A nanobody against a Bacillaceae bacteriocin immunity protein

The site on this bacteriocin immunity protein from Bacillaceae posed a problem of mixed chemistry. Its helices presented leucines, an alanine and a tyrosine among acidic and polar side chains, so a binder had to cover nonpolar surface while leaving the polar groups either water or a partner. All structures and binding effects described here came from computation rather than measurement.

Target sequence: MEQDLFVEWLRGDLQRQGFRGDELEGKVKEQLSFLPKDLKNLAIDAKTRKSSRDALELYIQSLSDDNPQVRAKRALLEGFLGKG

Starting nanobody: QVQLVESGGGLVQTGGSLRLSCAASGRTSSILAMGWFRQAPGKEREFVSSIFVFFPETFYANSVKGRFTISRDNAKNTVYLQMNSLKAEDTAVYYCAAIVRPRANPRREEGFDYWGQGTQVTVSS

Backbone model:
């Protein structure tokens, strides 16, 4: 069973942007391709665990390159955590 | 309190290889990242490489990319620096360092809270 809090949030966020059906699922897959599984799981843990939140905060601050894939990754992580 | 102990330094010829180790002890659960810096005589200490503890993201200085590899053994609280294709310019004291604060930069000296005593690496022709 896939009870993945990050994927559930992402689907909802994309639906609010107007994506539906096959287009929605394609966009979910595309966005998740920017996040390795371990990083996604760390983000989920960061909702409830300070050590995971500290680790994720350090990682987000380490993202120094301004290319589209790095910006997408940062936006996903910050959006999930509610930082903007 | 975190203590860091480096080992594996020594004398090696140009083109050779060395593997450095850094064992962490104490409050190791507080460590968010570990890394290596080096300082040659008369120069400022410079970043070499770092790695996150919670997932396998790594960073390298441009001068060592492709030649050095950082890795971590979670069970032993130990990080390694595999140094290949060594050059005279790699001669330095190599320091292990650790980050325990979330508001830090894993590529900059100022972000690291704990430091080892250093291990000498000397590359001769």
């Amino acid at each position: 069973m896939e009870q993945d809090l990050f994927v559930e949030w992402l689907r909802g966020d994309l639906q609010r942007q107007g994506f539906r059906g096959d287009e929605l699922e394609g966009k979910v897959k595309e966005q998740l391709s920017f996040l390795p599984k371990d990083l996604k799981n760390l983000a989920i843990d960061a909702k409830t665990r300070k050590s995971s939140r500290d680790a994720l905060e350090l990682y987000i601050q380490s993202l120094s390159d301004d290319n589209p894939q790095v910006r997408a990754k940062r936006a996903l992580l910050e959006g999930f955590l509610g930082k903007g | 309190q975190v203590q860091l102990v480096e080992s594996g330094g020594g004398l090696v010829q140009t083109g050779g290889s060395l593997r450095l180790s850094c064992a962490a002890s104490g409050r190791t659960s507080s460590i968010l990242a570990m890394g290596w810096f080096r300082q040659a005589p008369g120069k400022e200490r410079e970043f070499v490489s770092s790695i996150f503890v919670f997932f396998p993201e790594t960073f390298y200085a441009n001068s060592v990319k492709g030649r050095f590899t950082i890795s971590r053994d979670n069970a032993k609280n130990t990080v390694y620096l595999q140094m290949n294709s060594l050059k005279a310019e790699d001669t330095a004291v190599y320091y292990c360092a650790a980050i325990v604060r979330p508001r830090a930069n894993p590529r900059r000296e100022e972000g690291f809270d704990y430091w080892g005593q250093g291990t000498q690496v000397t590359v001769s022709s």

Numbering ran sequentially along each chain, without an antibody scheme. Initially, the binder's CDR1 touched target Asp54, Ala55 and Leu58, CDR2 covered the patch around target Leu39, Leu42 and Tyr59, and CDR3 followed the helix from target Asp54 to Ser62. Each design was made from the best so far, called the parent.

Design 1 carried F52L and E57D in CDR2, and predicted binding improved. Binder Leu52 rested against target Leu58 and Tyr59 as the phenylalanine had, and the shorter Asp57 still reached Tyr59. Binder Phe55 gained target Ala55, while binder Leu32 lost it, Phe54 left target Leu42, and Ala104 lost its backbone hydrogen bond to target Gln61. Smaller side chains may have let the loop settle differently, though neither could be credited alone. This became the parent.

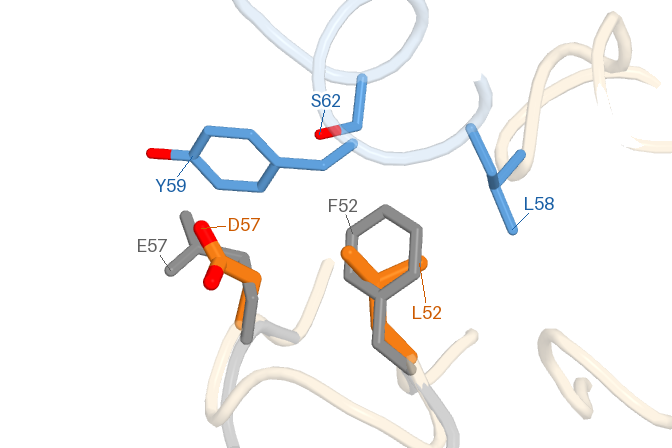
F52L and E57D near target Leu58, Tyr59 and Ser62, with old side chains gray, new ones orange and target residues blue. Each close-up shows one of several predicted models, with close polar atoms joined by dashes; the discussion ignores those that don't recur across predictions.

With L52G and F55W, design 2 had a far lower predicted affinity than the parent. No reliable binding arrangement emerged. Glycine removed the side chain that had covered target Leu58 and Tyr59, and tryptophan may have been too large for the place Phe55 held among target Leu42, Ala55, Leu56 and Tyr59.

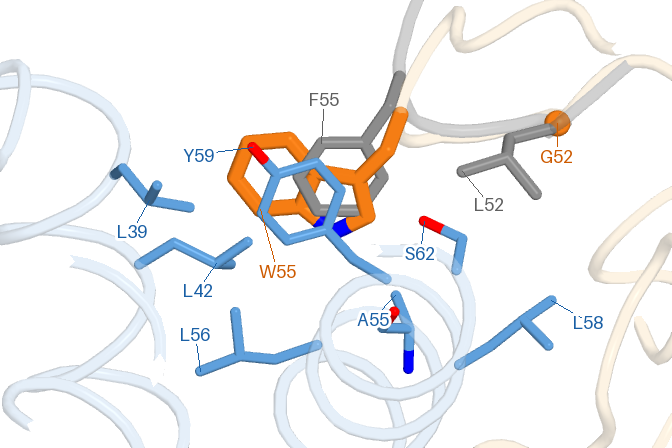
L52G and F55W overlaid on the parent's pose, near target Leu42, Leu58 and Tyr59.

F54M and D57Y, in design 3, weakened modelled binding. Binder Met54 met target Ser51 where Phe54 had met Ala55, and binder Tyr57 kept the contact with target Tyr59. CDR3 gained contacts with target Leu58 and Gln61, but binder Phe55 lost target Ala55 and Tyr59, suggesting that poorer nonpolar packing by CDR2 outweighed those gains.

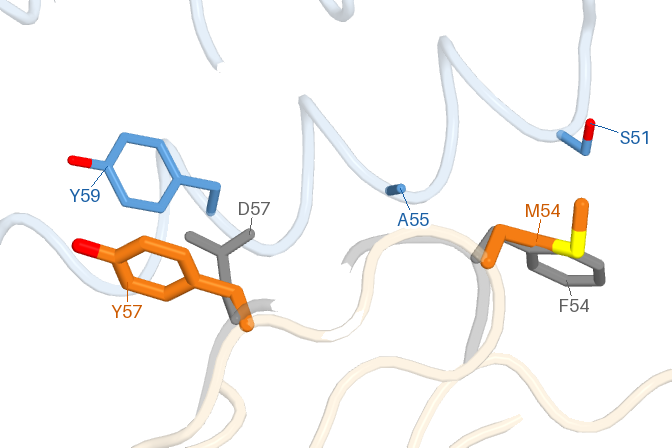
F54M and D57Y beside target Ser51, Ala55 and Tyr59.

Design 4 changed the parent by L32I and R107K, and a large predicted impairment followed. The binder could not be placed with confidence. Its Leu32 had lain against target Asp54 and Leu58, and its Arg107 had hydrogen-bonded to the backbone of target Ser62. Isoleucine branches closer to the backbone and lysine lacks the flat guanidinium group, so either conservative change could have spoiled the fit.

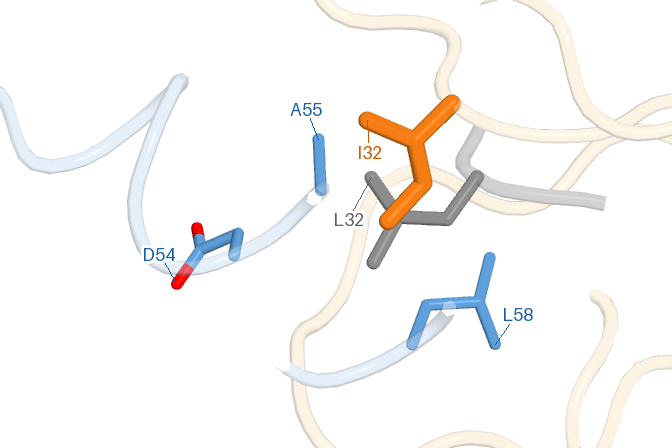
L32I with target Asp54, Ala55 and Leu58.

When design 5 took on L32I and R103S, the computed result was a large loss of binding. Its pose was also uncertain. Serine could not replace the salt bridge from binder Arg103 to target Glu57. Suspicion fell on the recurring Ile32, although it was never tested alone.

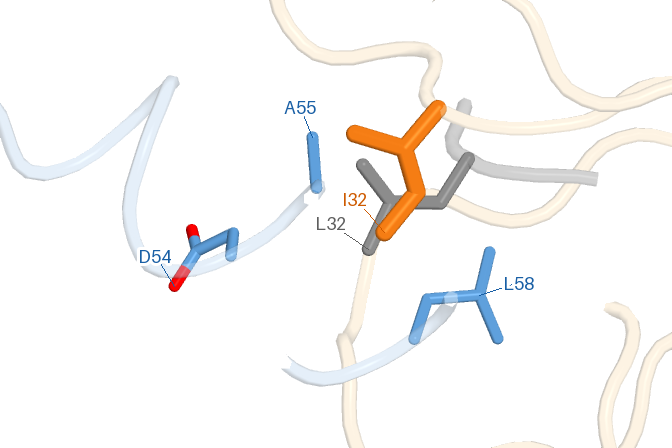
The L32I substitution beside target Asp54, Ala55 and Leu58.

For F55L and A104S, design 6, the prediction was an improvement. Binder Leu55 kept target Leu42 and Tyr59 and exchanged Ala55 and Leu56 for Asp38 and Leu39, perhaps because a branched aliphatic side chain fitted this leucine-rich patch better than a flat ring. Binder Ser104, like the alanine, only grazed target Leu58 and Gln61. Binder Leu32 also regained target Ala55, and Arg103 packed against target Glu57. Both substitutions were carried forward.

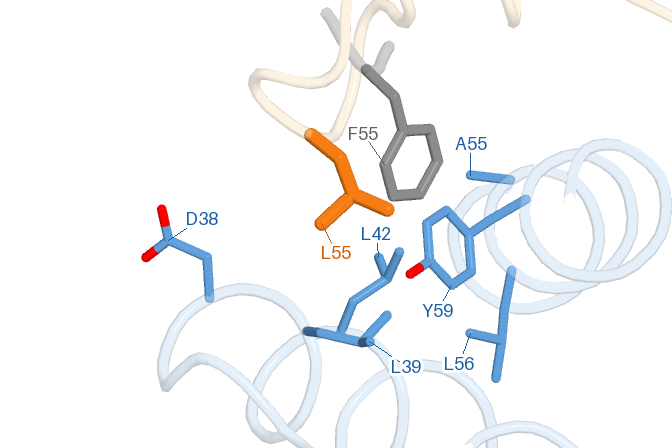
F55L among target Asp38, Leu39, Leu42, Ala55, Leu56 and Tyr59.

Design 7 carried S104D and E109P in CDR3, and predicted binding improved. Binder Asp104 formed a backbone hydrogen bond to target Gln61, which the serine had merely brushed. Binder Pro102 bonded to Gln61 too, and both Pro102 and Pro106 gained target Leu58, although binder Arg103 lost its packing and salt bridge with target Glu57. Position 109 had no persistent target contact before or after, so the pair may have acted through loop shape. This became the parent.

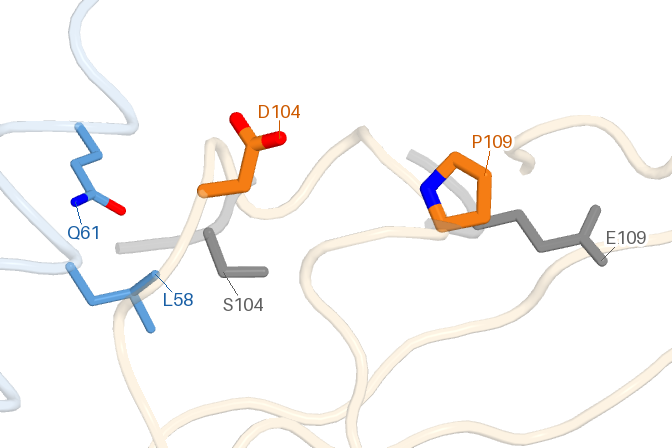
S104D and E109P with target Leu58 and Gln61.

With I99L and D104T, design 8 had a much lower expected affinity than its parent. Binder Leu99 still touched target Leu58, but Thr104 and Pro102 lacked the hydrogen bonds to target Gln61. Pro102 traded its packing on Leu58 for a bond between backbones, and the binder's Arg103 salt bridge returned. Apparently neither made up for what was lost.

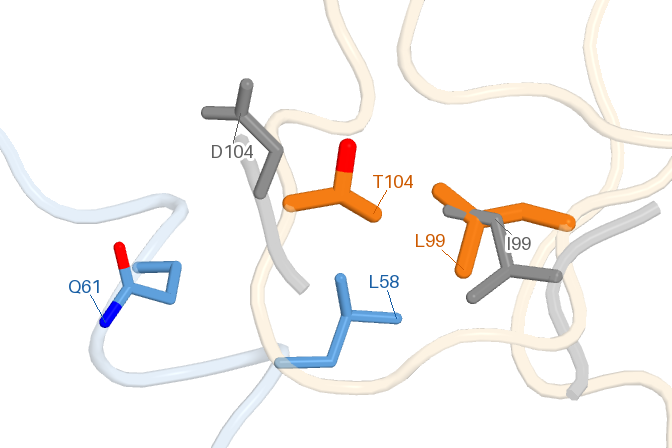
I99L and D104T near target Leu58 and Gln61.

L55A and P106Y, in design 9, sharply weakened predicted binding. No dependable pose was found. Alanine was probably too short to span target Asp38, Leu39, Leu42 and Tyr59, while tyrosine put a bulky ring where a compact, rigid proline had met target Leu58 and Ser62.

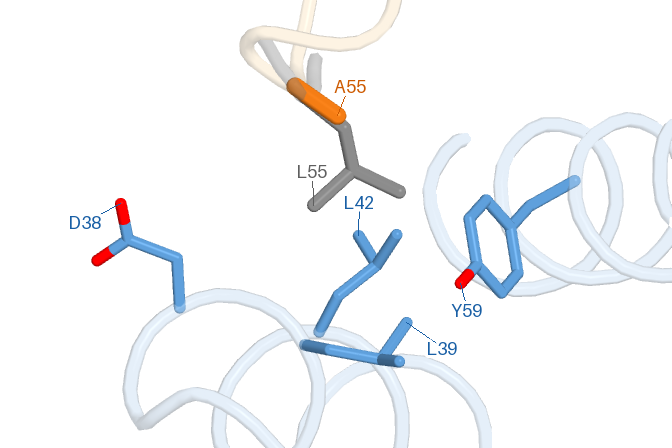
L55A overlaid on the parent's pose, with target Asp38, Leu39, Leu42 and Tyr59.

Design 10 changed CDR2 by L55Y and D57R, and modelled binding was impaired. Binder Tyr55 kept target Asp38, Leu39 and Tyr59 but lost Leu42. Binder Arg57 only skimmed target Tyr59, Ser62 and Leu63, whereas the aspartate had packed against Tyr59. Both larger side chains seemed to fit less closely.

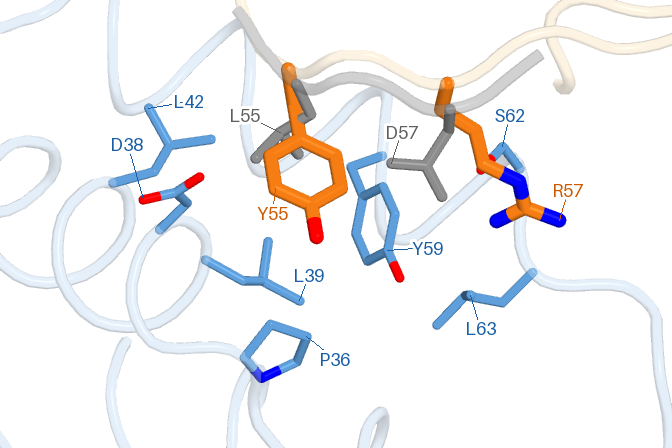
L55Y and D57R near target Asp38, Leu39, Leu42, Tyr59, Ser62 and Leu63.

When design 11 took on P102H and P106H, the predicted result was a severe loss of binding. The complex was too uncertain to give new contacts. The prolines had together covered target Asp54, Glu57, Leu58 and Ser62, with Pro102 bonding to Gln61. Histidines plausibly disturbed both that packing and the backbone restraint that proline supplies.

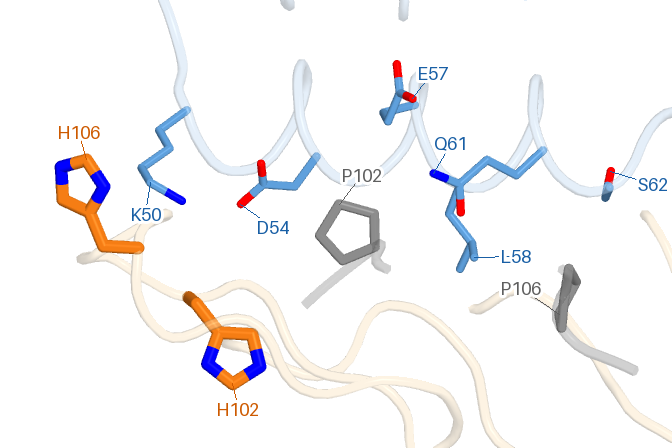
P102H and P106H overlaid on the parent's pose, along target Asp54, Glu57, Leu58, Gln61 and Ser62.

For P102D and R107S, design 12, the prediction was a major setback. Again there was no trustworthy pose. Binder Asp102 would have brought negative charge beside target Asp54 and Glu57, and Ser107 was probably too short to reach the backbone of target Ser62 as arginine had.

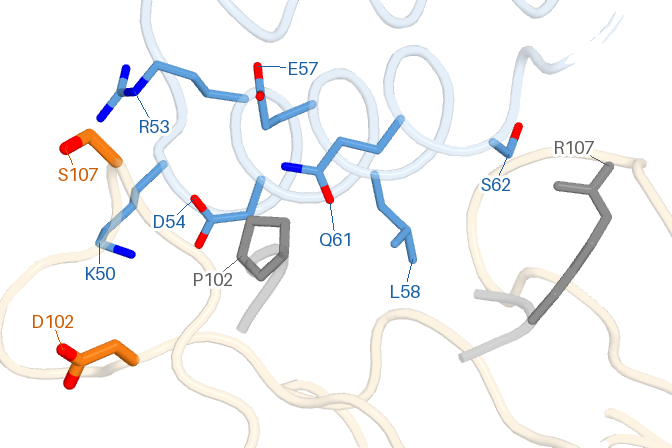
P102D and R107S overlaid on the parent's pose, near target Asp54, Glu57, Gln61 and Ser62.

Design 13 carried L55F and R107H, and predicted binding worsened. The restored phenylalanine exchanged target Asp38 for Ala55, and binder His107 lost the hydrogen bond to target Ser62, although binder Asn105 gained target Gln61. This agreed with design 6 in suggesting a preference for leucine, but the missing bond could equally have been responsible.

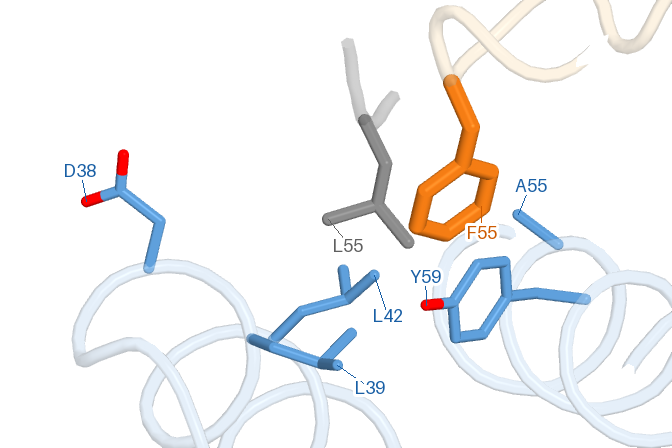
L55F among target Asp38, Leu39, Leu42, Ala55 and Tyr59.

With A33L and D104S, design 14 had a far lower computed affinity than the parent. In CDR1, Leu33 pressed against target Leu58, which alanine had scarcely reached, and binder Leu32 joined it. However, binder Ser104 and Pro102 lacked the bonds to target Gln61, and Arg107 moved its bond from target Ser62 to Ser64. Either the added bulk or the loss of aspartate may have displaced CDR3.

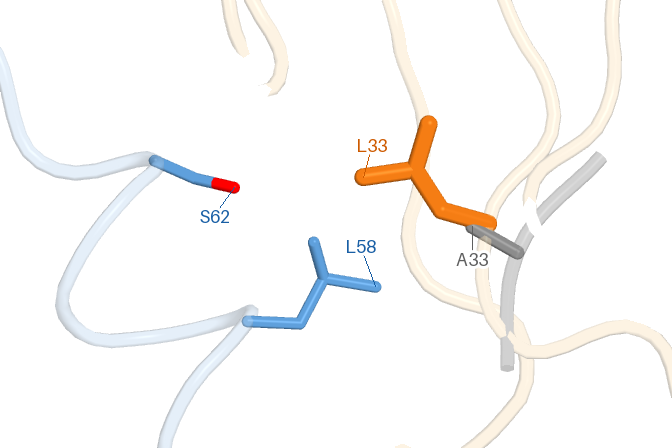
A33L beside target Leu58 and Ser62.

L52W and P102H, in design 15, greatly weakened modelled binding. The binder found no convincing placement. Tryptophan may have crowded target Leu58 and Tyr59 where leucine had fitted, and histidine again replaced the proline that had lain along the target helix and bonded to Gln61.

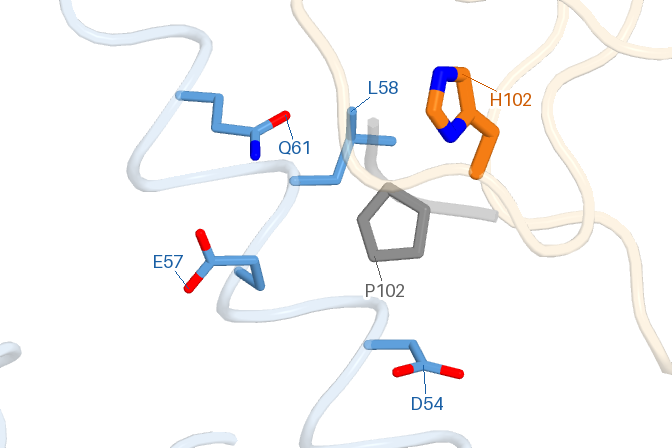
P102H overlaid on the parent's pose, with target Asp54, Glu57, Leu58 and Gln61.

Design 16 changed the parent by F54V and P102Y, and a large predicted impairment followed. Binder Val54 touched target Leu42 instead of Ala55. Binder Tyr102 packed against target Asp54, Glu57, Leu58 and Gln61, but its backbone hydrogen bond went to Asp54 instead of Gln61. Binder Asp104 also lost its Gln61 bond, Leu32 left target Ala55 and Leu52 left target Leu58. New contacts, including a salt bridge from binder Lys65 to target Asp65, apparently did not compensate.

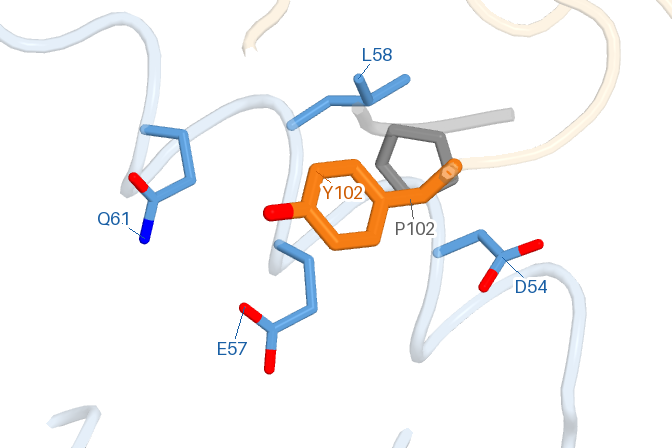
P102Y against target Asp54, Glu57, Leu58 and Gln61.

Design 7 was the best overall, differing from the start by F52L, F55L, E57D, A104D and E109P. It was predicted to bind far better than the starting nanobody, with moderate confidence in its interface.

Final sequence: QVQLVESGGGLVQTGGSLRLSCAASGRTSSILAMGWFRQAPGKEREFVSSILVFLPDTFYANSVKGRFTISRDNAKNTVYLQMNSLKAEDTAVYYCAAIVRPRDNPRRPEGFDYWGQGTQVTVSS

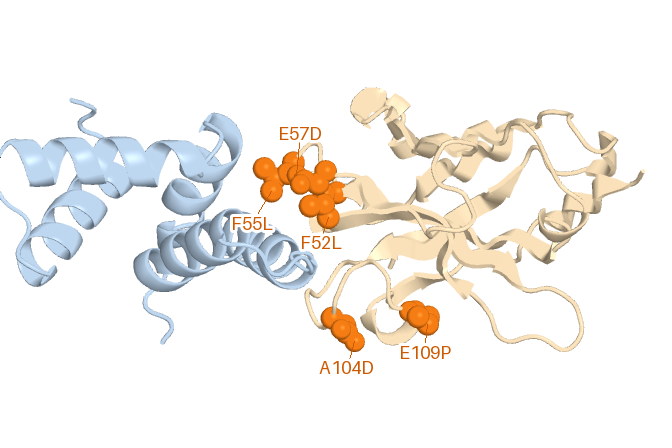
The final complex, with the target pale blue, the binder pale orange and side chains that differ from the start as orange spheres.

Because substitutions came in pairs, preferences at single positions remained inferences. The predictions favored medium-sized aliphatic side chains in CDR2, with Leu52 on target Leu58 and Tyr59 and Leu55 on target Leu39, Leu42 and Tyr59, supported by binder Leu32, Phe54, Ile99 and a short Asp57. In CDR3 they favored compact prolines at 102 and 106 against target Leu58, Asp104 together with Pro109, backbone hydrogen bonds to target Gln61, and a long Arg107 reaching target Ser62. They disfavored designs with tiny or bulky aromatic residues at binder positions 52 and 55, isoleucine at 32, or a replacement for Pro102 or Pro106, as well as those that gained salt bridges or packing while giving up the bonds to target Gln61.